# Fitting a minibinder to a gp53-like tail fiber domain

The surface the binder covers is built mostly from strands, with neighboring loops and a short stretch of helix, and many of its side chains are nonpolar. It belongs to our target, the putative tail fiber protein gp53-like C-terminal domain-containing protein from Enterobacterales. Every structure and binding effect discussed here comes from prediction, and none has been measured.

The target sequence: MFASAFSGASGYCKLPNGVILQSAAISGIPAGGSLEVTYPIPFPNLMMFVIAAPAIAANGTTPISIAIDAASVTDPKKTIMIRNVSTVNNGGTRLFALGR

The starting binder, 89 residues long: MSEEDKELEEELKEYLEAVKKAEKAIKKSGKKKKYIIKIKAPPAFYMGKGNKITKAKKDGGYIELKDASEEDMELARVFLELVIKKLSQ

Predicted starting complex, target first:
């Protein structure tokens, strides 16, 4: 039995051993830009993994490259920096994070 | 499930297979090894504990996990399985 709360593609699911899976759908990031993303809830102890993926249907002609920066944020339990290191606008980003 | 979710799920399944191969290779060796996980047009991937890999490389759509242990790969596999399961619901 897991505690969870979702609104659309954003939310969290708490697992038995204190592991929390979180997801978010994030709007597009301009070329060369950055966005500090707040998790649906802060991780109590630490963030372990993050996957950030650009929207697959956007910008089909030019590769999209995004980067995750855990070092630029004040509290990595609460937020993560997502950077669009491409020359084209990103159409959106899906975020998944695991931690405890 | 949206069409974007289906496409993301398919890409993550490719990534999961690469992680499973690395996990099996580590188990066979019995030693900590550096592994490179490559997938087409990959999501950015960060593994904070015990590893320094934080970004996809620009040149080919792959993610490199340096100094990954058996435990690191098991957790990466579990994470991907949970994400894929969530997308399918």
């Amino acid at each position: 039995m897991f505690a969870s709360a979702f609104s659309g593609a954003s939310g969290y699911c708490k697992l038995p051993n204190g592991v929390i899976l979180q997801s978010a759908a994030i709007s597009g990031i301009p070329a060369g830009g950055s966005l500090e993303v707040t998790y649906p809830i802060p991780f109590p102890n630490l963030m372990m993994f993050v996957i950030a993926a650009p929207a697959i249907a956007a910008n089909g002609t030019t590769p999209i490259s995004i980067a995750i920066d855990a070092a630029s944020v004040t509290d990595p339990k609460k937020t993560i920096m997502i950077r669009n290191v491409s020359t084209v606008n990103n159409g959106g980003t899906r975020l998944f994070a695991l931690g405890r | 499930m949206s069409e974007e979710d289906k496409e993301l799920e398919e890409e993550l399944k490719e990534y999961l297979e690469a992680v499973k191969k690395a996990e099996k290779a580590i188990k066979k060796s019995g030693k900590k090894k550096k592994y490179i996980i490559k997938i087409k047009a990959p999501p950015a991937f960060y593994m904070g504990k015990g590893n320094k890999i934080t970004k996809a490389k620009k040149d080919g759509g792959y993610i490199e996990l340096k100094d990954a242990s058996e435990e690191d790969m098991e957790l990466a596999r579990v994470f991907l399985e949970l994400v894929i399961k969530k997308l399918s619901q």

Each variant makes one or more substitutions in the baseline, meaning the best design so far, and is compared with it. Target residues are labelled as such, and all others belong to the binder.

## The second strand and its surroundings

Q: After I26->V, P43->I and K55->I, does predicted binding to the target go down?

A: Yes, it goes down. In the baseline, loop residue P43 rests against target I51 and A53, while I26 in the first helix and K55 in the third strand make no lasting target contact. The variant cannot be placed reliably on the target, so its contacts cannot tell us which substitution hurts.

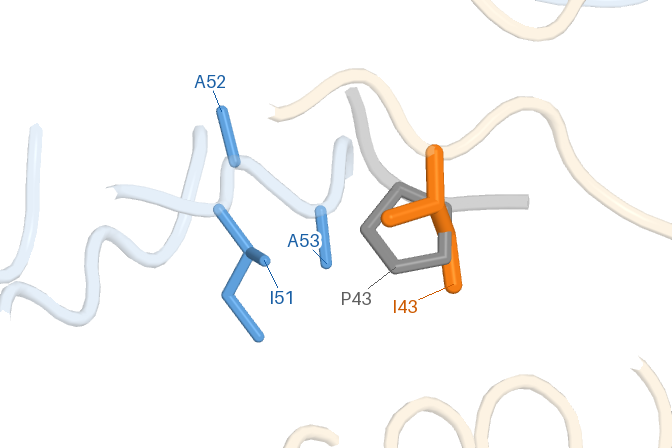
P43->I beside target I51, A52 and A53, with the old side chain in gray, the new one in orange and target residues in blue. The close-ups each come from a single predicted structure, whose polar contacts are dashed; the text follows the consensus of the predictions, so the two can differ.

Q: Do A44->Y, Y46->V and L75->N leave the design binding better or worse than the baseline?

A: Worse, by prediction. A44 and Y46, in the second strand, form backbone hydrogen bonds with target A52 and V50, and both touch target I68. L75, in the second helix, meets target F49. No dependable complex emerges for the variant. Crowding at 44, a lost ring at 46 and a polar amide at 75 are all plausible causes.

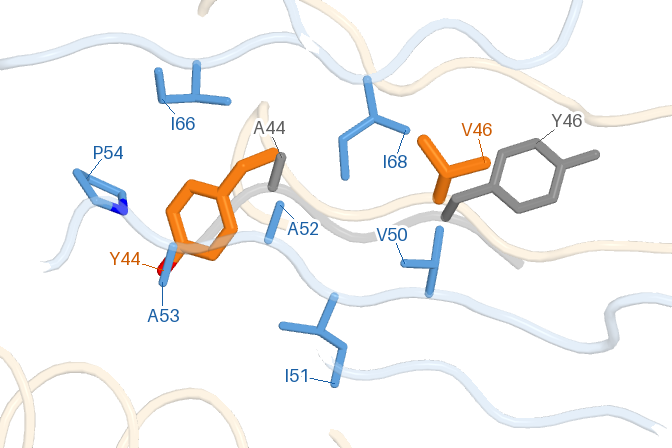
A44->Y and Y46->V among target residues including V50, A52, I66 and I68.

Q: Is the variant with T54->F and F79->T a poorer binder than the baseline?

A: Yes, it is predicted to be poorer, and its position on the target is uncertain. T54, in the third strand, only grazes target I68, but F79 reaches from the second helix into a nonpolar patch of target L21, F49, I51, F96, A97 and L98. A small, polar threonine probably fills that space badly, although T54->F may also contribute.

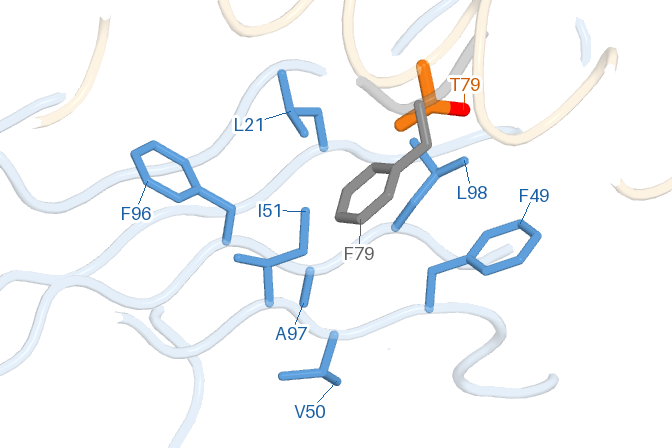
F79->T, overlaid on the baseline's pose, with target residues including L21, F49, I51 and F96.

Q: How does A44->P rate: better binder, worse binder or equivalent?

A: A worse binder, as modelled. Alanine bonds to the backbone of target A52 and fits against target I66, A67 and I68, whereas the proline variant has no clear placement. Proline lacks an amide hydrogen and restricts the backbone, which likely makes it awkward in a paired strand.

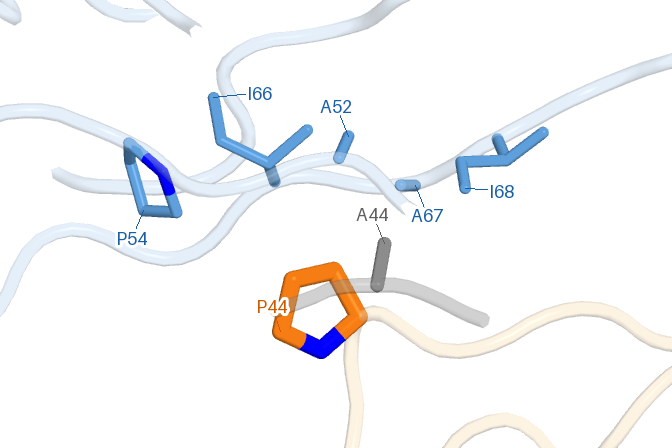
A44->P with target A52, P54, I66, A67 and I68.

Q: Would E7->K, A44->L and V83->M make the binder better?

A: Probably not; the prediction looks worse. In the baseline, E7 in the first helix touches target I56, V83 in the second touches target F96, and A44 pairs with target A52. Leucine may be too large for position 44, but with three substitutions and no trustworthy complex, that remains a guess.

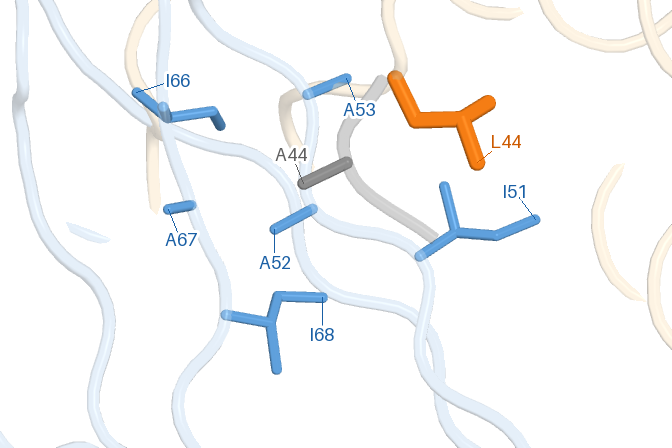
A44->L, overlaid on the baseline's pose, near target A52, I66, A67 and I68.

Q: With M47->S and A76->L, does the computed binding fall?

A: No, it rises instead. Binder position 47, in the second strand, touches target F49 as either methionine or serine. In the second helix, A76 hardly reaches that ring, while L76 lies against it. Elsewhere, E71 gains a salt bridge to target R100, E4 meets target A55, L8 shifts from target R94 and F96 to target A53, and L75 leaves target F49. Leucine plausibly covers the ring better, though neither substitution is tested alone. Both enter the baseline.

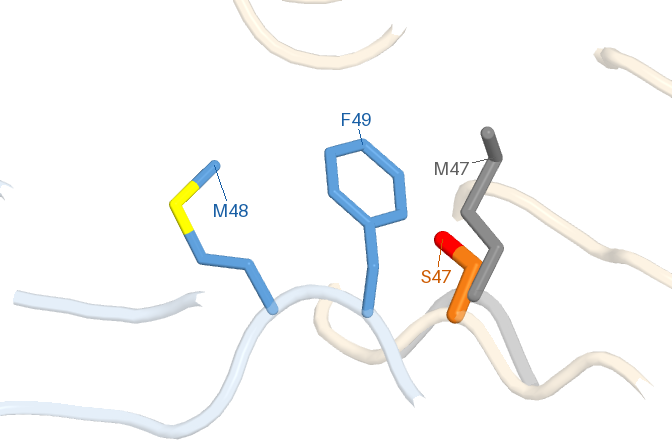
Binder M47->S next to target M48 and F49.

## The helices and loops around the paired strand

Q: Is binding better or worse with K55->M and V83->R?

A: Much worse, the prediction says. In this baseline K55 touches target S65, and V83 sits against target F96. The variant finds no reliable binding position. A long, charged arginine may suit that nonpolar contact poorly, but its effect cannot be separated from that of K55->M.

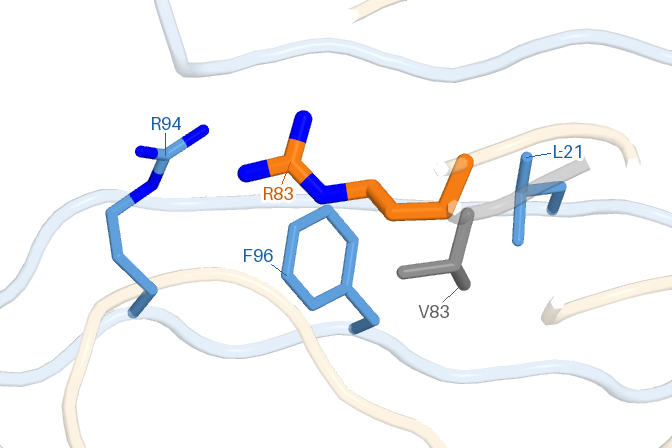
V83->R, overlaid on the baseline's pose, with target L21, R94 and F96.

Q: Do E4->I, F45->M and G48->L give a poorer binder than the baseline?

A: Yes, a far poorer one is predicted. Beforehand, E4 in the first helix touches target A55 and I56, F45 in the second strand touches target I51, and loop residue G48 bonds to the backbone of target M48. Afterwards the arrangement is too uncertain to read. Losing the aromatic ring at 45 is one possible cause among several.

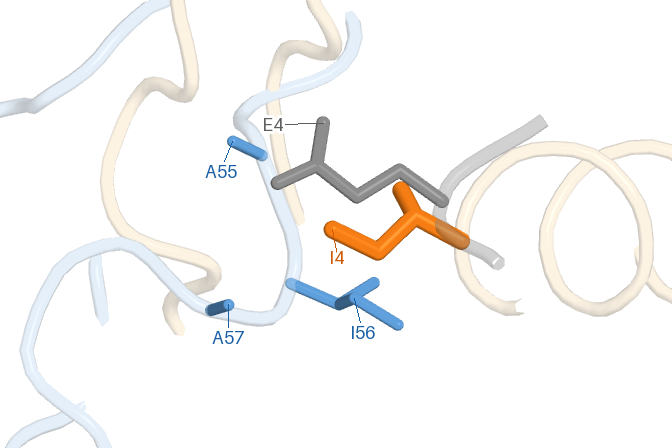
E4->I, overlaid on the baseline's pose, with target A55, I56 and A57.

Q: Consider P43->L, G48->D and K55->I together: better, worse or equivalent?

A: A far better binder, as computed. L43 keeps proline's partners, target I51 and A53, and offers them a larger nonpolar side chain. D48 retains the backbone bond to target M48 and now also nestles against that residue. Position 55 moves from target S65 to target A67, a natural partner for isoleucine. In addition, E4 gains a hydrogen bond to the backbone of target A57, and Y46 gains packing against target V50.

Closer packing may explain the gain, but no single substitution can claim it. Recall that K55->I also appears in the first variant, with different companions and a worse result. All three are carried forward.

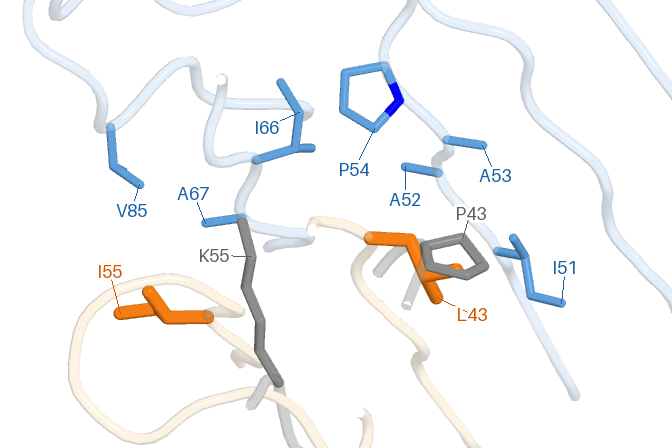
P43->L and K55->I with target residues including I51, A53, I66 and A67.

Q: Would A56->T and F79->I improve the binder?

A: Probably not; predicted binding is far worse. Loop residue A56 makes a backbone hydrogen bond with target I66, and F79 occupies its broad patch, which now includes target V50. The variant yields no convincing complex. Isoleucine is nonpolar but cannot mimic a flat ring, so shape may matter at 79, unless the threonine is responsible.

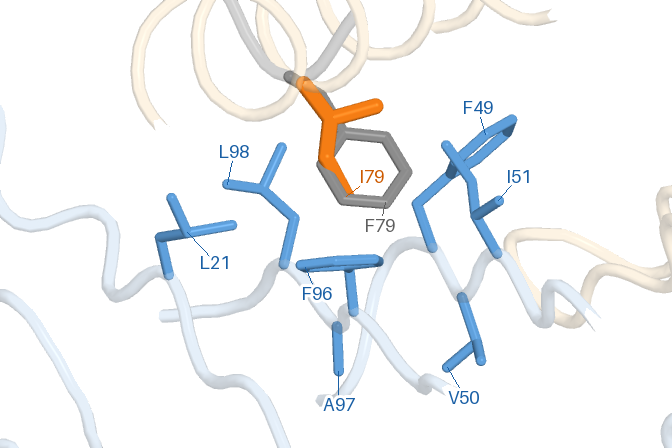
F79->I with target residues including L21, F49, V50, I51 and F96.

Q: When A44->P is made on the current baseline, does predicted binding go down?

A: Yes, and steeply. This time the contacts can be read. Like alanine, P44 has a backbone bond to target A52 and touches target I68, and it adds packing against target A52, P54 and I66. Meanwhile E4 loses its bond to target A57. These changes hardly explain so large a drop, and proline's constraint on the strand remains a likely suspect. More contacts need not mean a better design.

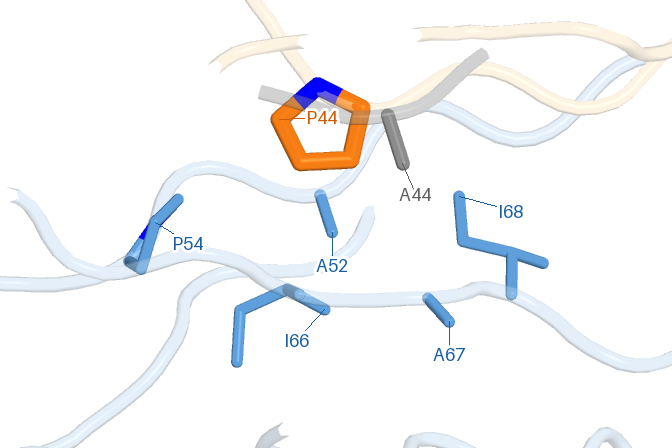
A44->P amid target A52, P54, I66, A67 and I68.

## The third strand and the rim of the interface

Q: Do I53->N and L87->Y leave binding better or worse?

A: Far worse, as modelled. I53, in the third strand, lies against target D69, and asparagine loses that contact. In the second helix, L87 only brushes target R94, while tyrosine reaches both target R94 and F96. The added contact may fail to repay the loss of a strand-favoring isoleucine, or tyrosine may carry a cost of its own.

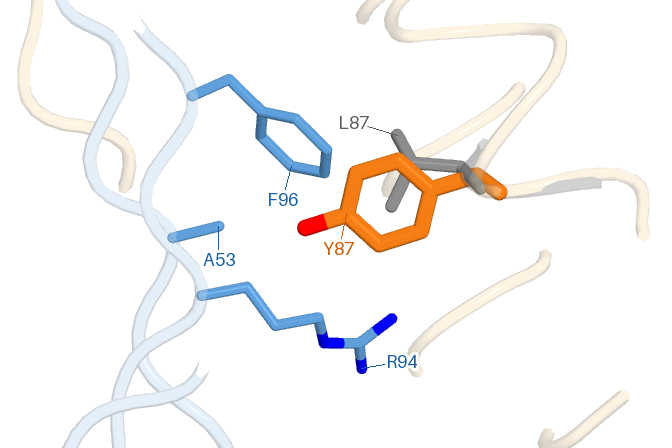
L87->Y with target A53, R94 and F96.

Q: Is the D72->H variant a poorer binder than the baseline?

A: Yes, it is expected to be poorer. D72, in the second helix, scarcely meets target M48 and F49. Histidine settles against target F49, but E4 loses its contact with target I56 and its bond to target A57. Perhaps accommodating the ring shifts the binder enough to loosen another part of the interface.

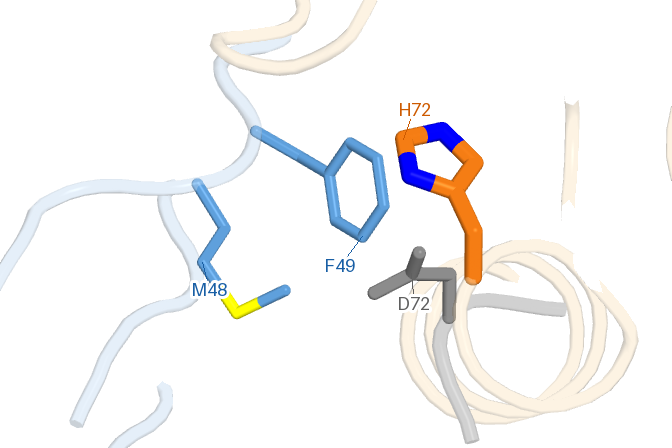
D72->H beside target M48 and F49.

## Around target F49 and I51

Q: How do F45->V, D48->N and T54->M rate together: better, worse or equivalent?

A: A much worse binder, by prediction. F45 spans target F49 and I51, whereas valine reaches only the latter. N48 keeps the contacts with target M48, and also touches target M47 and bonds to its backbone. M54 loses threonine's backbone bond to target I68. Elsewhere, E4 lets go of target I56, and Y46 loses its packing against target V50. Losses along both strands probably outweigh the new contacts at 48.

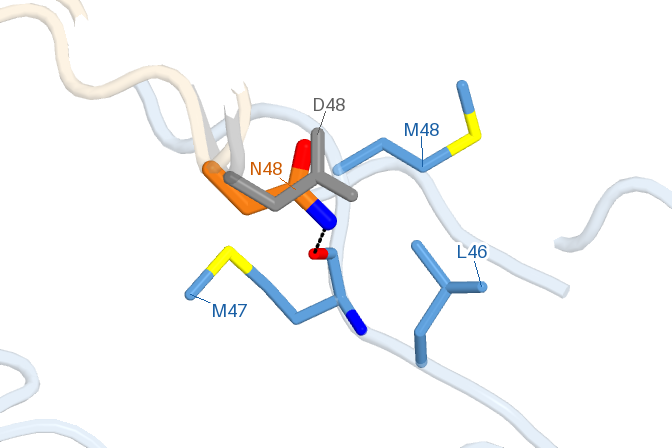
D48->N with target L46, M47 and M48.

Q: Would F45->L and I53->H make for a better binder?

A: Probably not; the computed binding is worse. Leucine, like valine, keeps target I51 but misses target F49. Histidine, like asparagine, loses target D69. E4 also gives up a bond to the backbone of target I56, and L82 leaves target L21. The repeated pattern suggests that F45 and I53 suit their sites, though neither is changed alone.

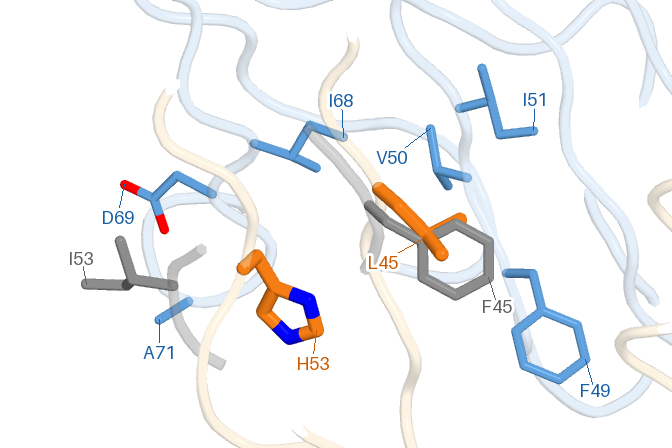
F45->L and I53->H with target residues including F49, I51, D69 and A71.

Q: After F45->V, D48->P and F79->L, is binding expected to drop?

A: Yes, sharply, and no reliable complex is predicted. In the baseline, both phenylalanines touch target F49 and I51, and D48 bonds to the backbone of target M48. Removing both rings could leave that surface poorly covered, and proline could distort the loop at 48.

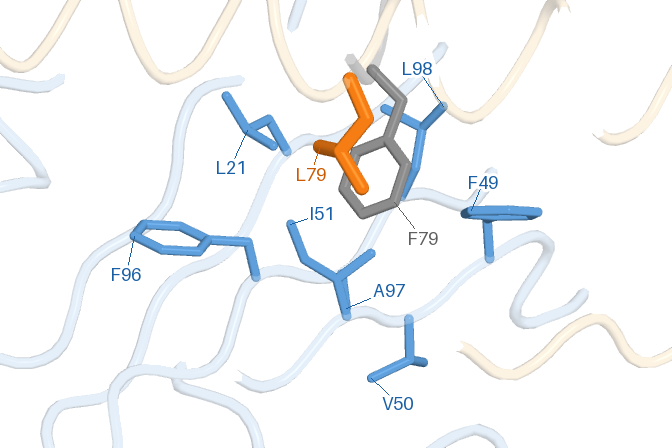
F79->L with target residues including L21, F49, I51 and L98.

## The second helix's tip and the loop at 43

Q: Does K86->A leave the design binding better or worse than the baseline?

A: Better, according to the prediction. Near the tip of the second helix, both lysine and alanine touch target F6, and elsewhere E4 loses its packing against target I56. The contacts do not explain the gain, although removing a flexible, charged side chain beside a nonpolar ring may help. A86 joins the baseline.

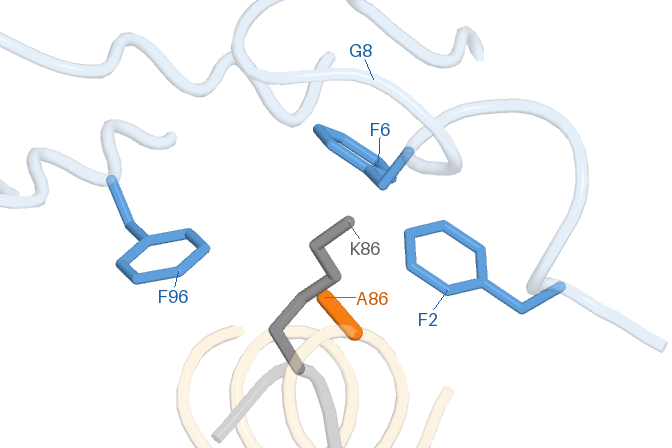
K86->A with target F2, F6, G8 and F96.

Q: Is the L43->R variant a poorer binder than this baseline?

A: Yes, far poorer in the prediction. Leucine lies against target I51 and A53, while the arginine variant has no dependable placement. Neither target side chain can balance a charge, so burying arginine there is probably costly.

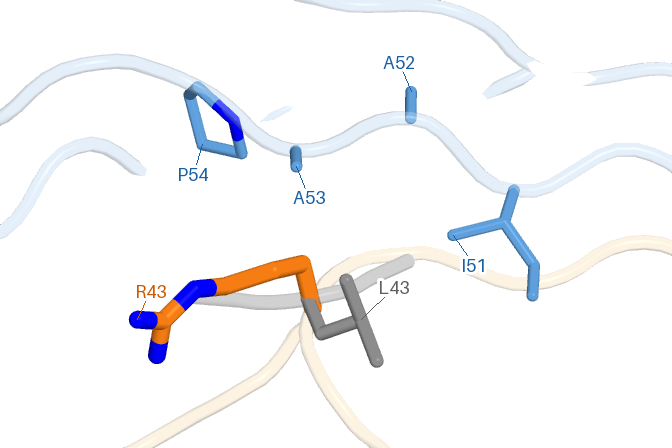
L43->R with target I51, A52, A53 and P54.

## The whole interface

The best design overall carries P43->L, M47->S, G48->D, K55->I, A76->L and K86->A. It is predicted to bind far better than the starting design, and its interface is modelled with confidence.

Its sequence: MSEEDKELEEELKEYLEAVKKAEKAIKKSGKKKKYIIKIKAPLAFYSDKGNKITIAKKDGGYIELKDASEEDMELLRVFLELVIKALSQ

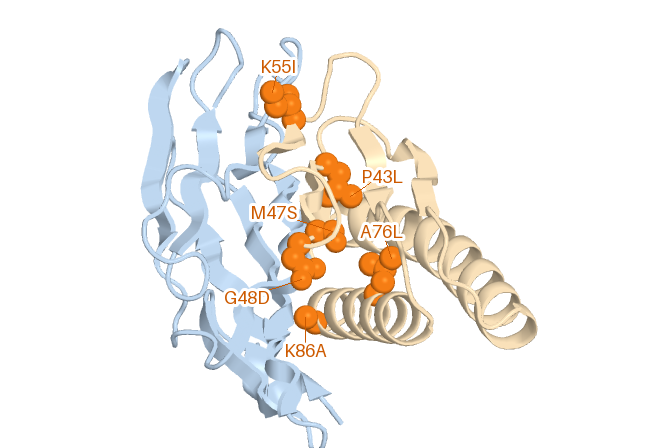
The whole final complex, with the target in pale blue, the binder in pale orange and side chains that differ from the start as orange spheres.

The predictions favor a binder that pairs its backbone with two stretches of the target. A44, Y46 and D48 bond to target A52, V50 and M48, while K52, T54 and A56 bond to target A70, I68 and I66. Along these stretches, the favored design has a small alanine at 44, tyrosine at 46 and isoleucines at 53 and 55.

They also favor nonpolar cover for target F49, I51 and F96, supplied by phenylalanines at 45 and 79, leucines at 43 and 76, and valine at 83. Most of these preferences are inferred from combined substitutions. At the edges, acidic D5 and E71 form salt bridges with target R94 and R100, and alanine is preferred to lysine at 86.

The clearest things to avoid, each tested alone, are proline at 44, arginine at 43 and histidine at 72. More tentatively, the predictions discourage bulky residues at 44, polar residues at 53, long side chains at 83 and removal of the aromatic ring at either 45 or 79.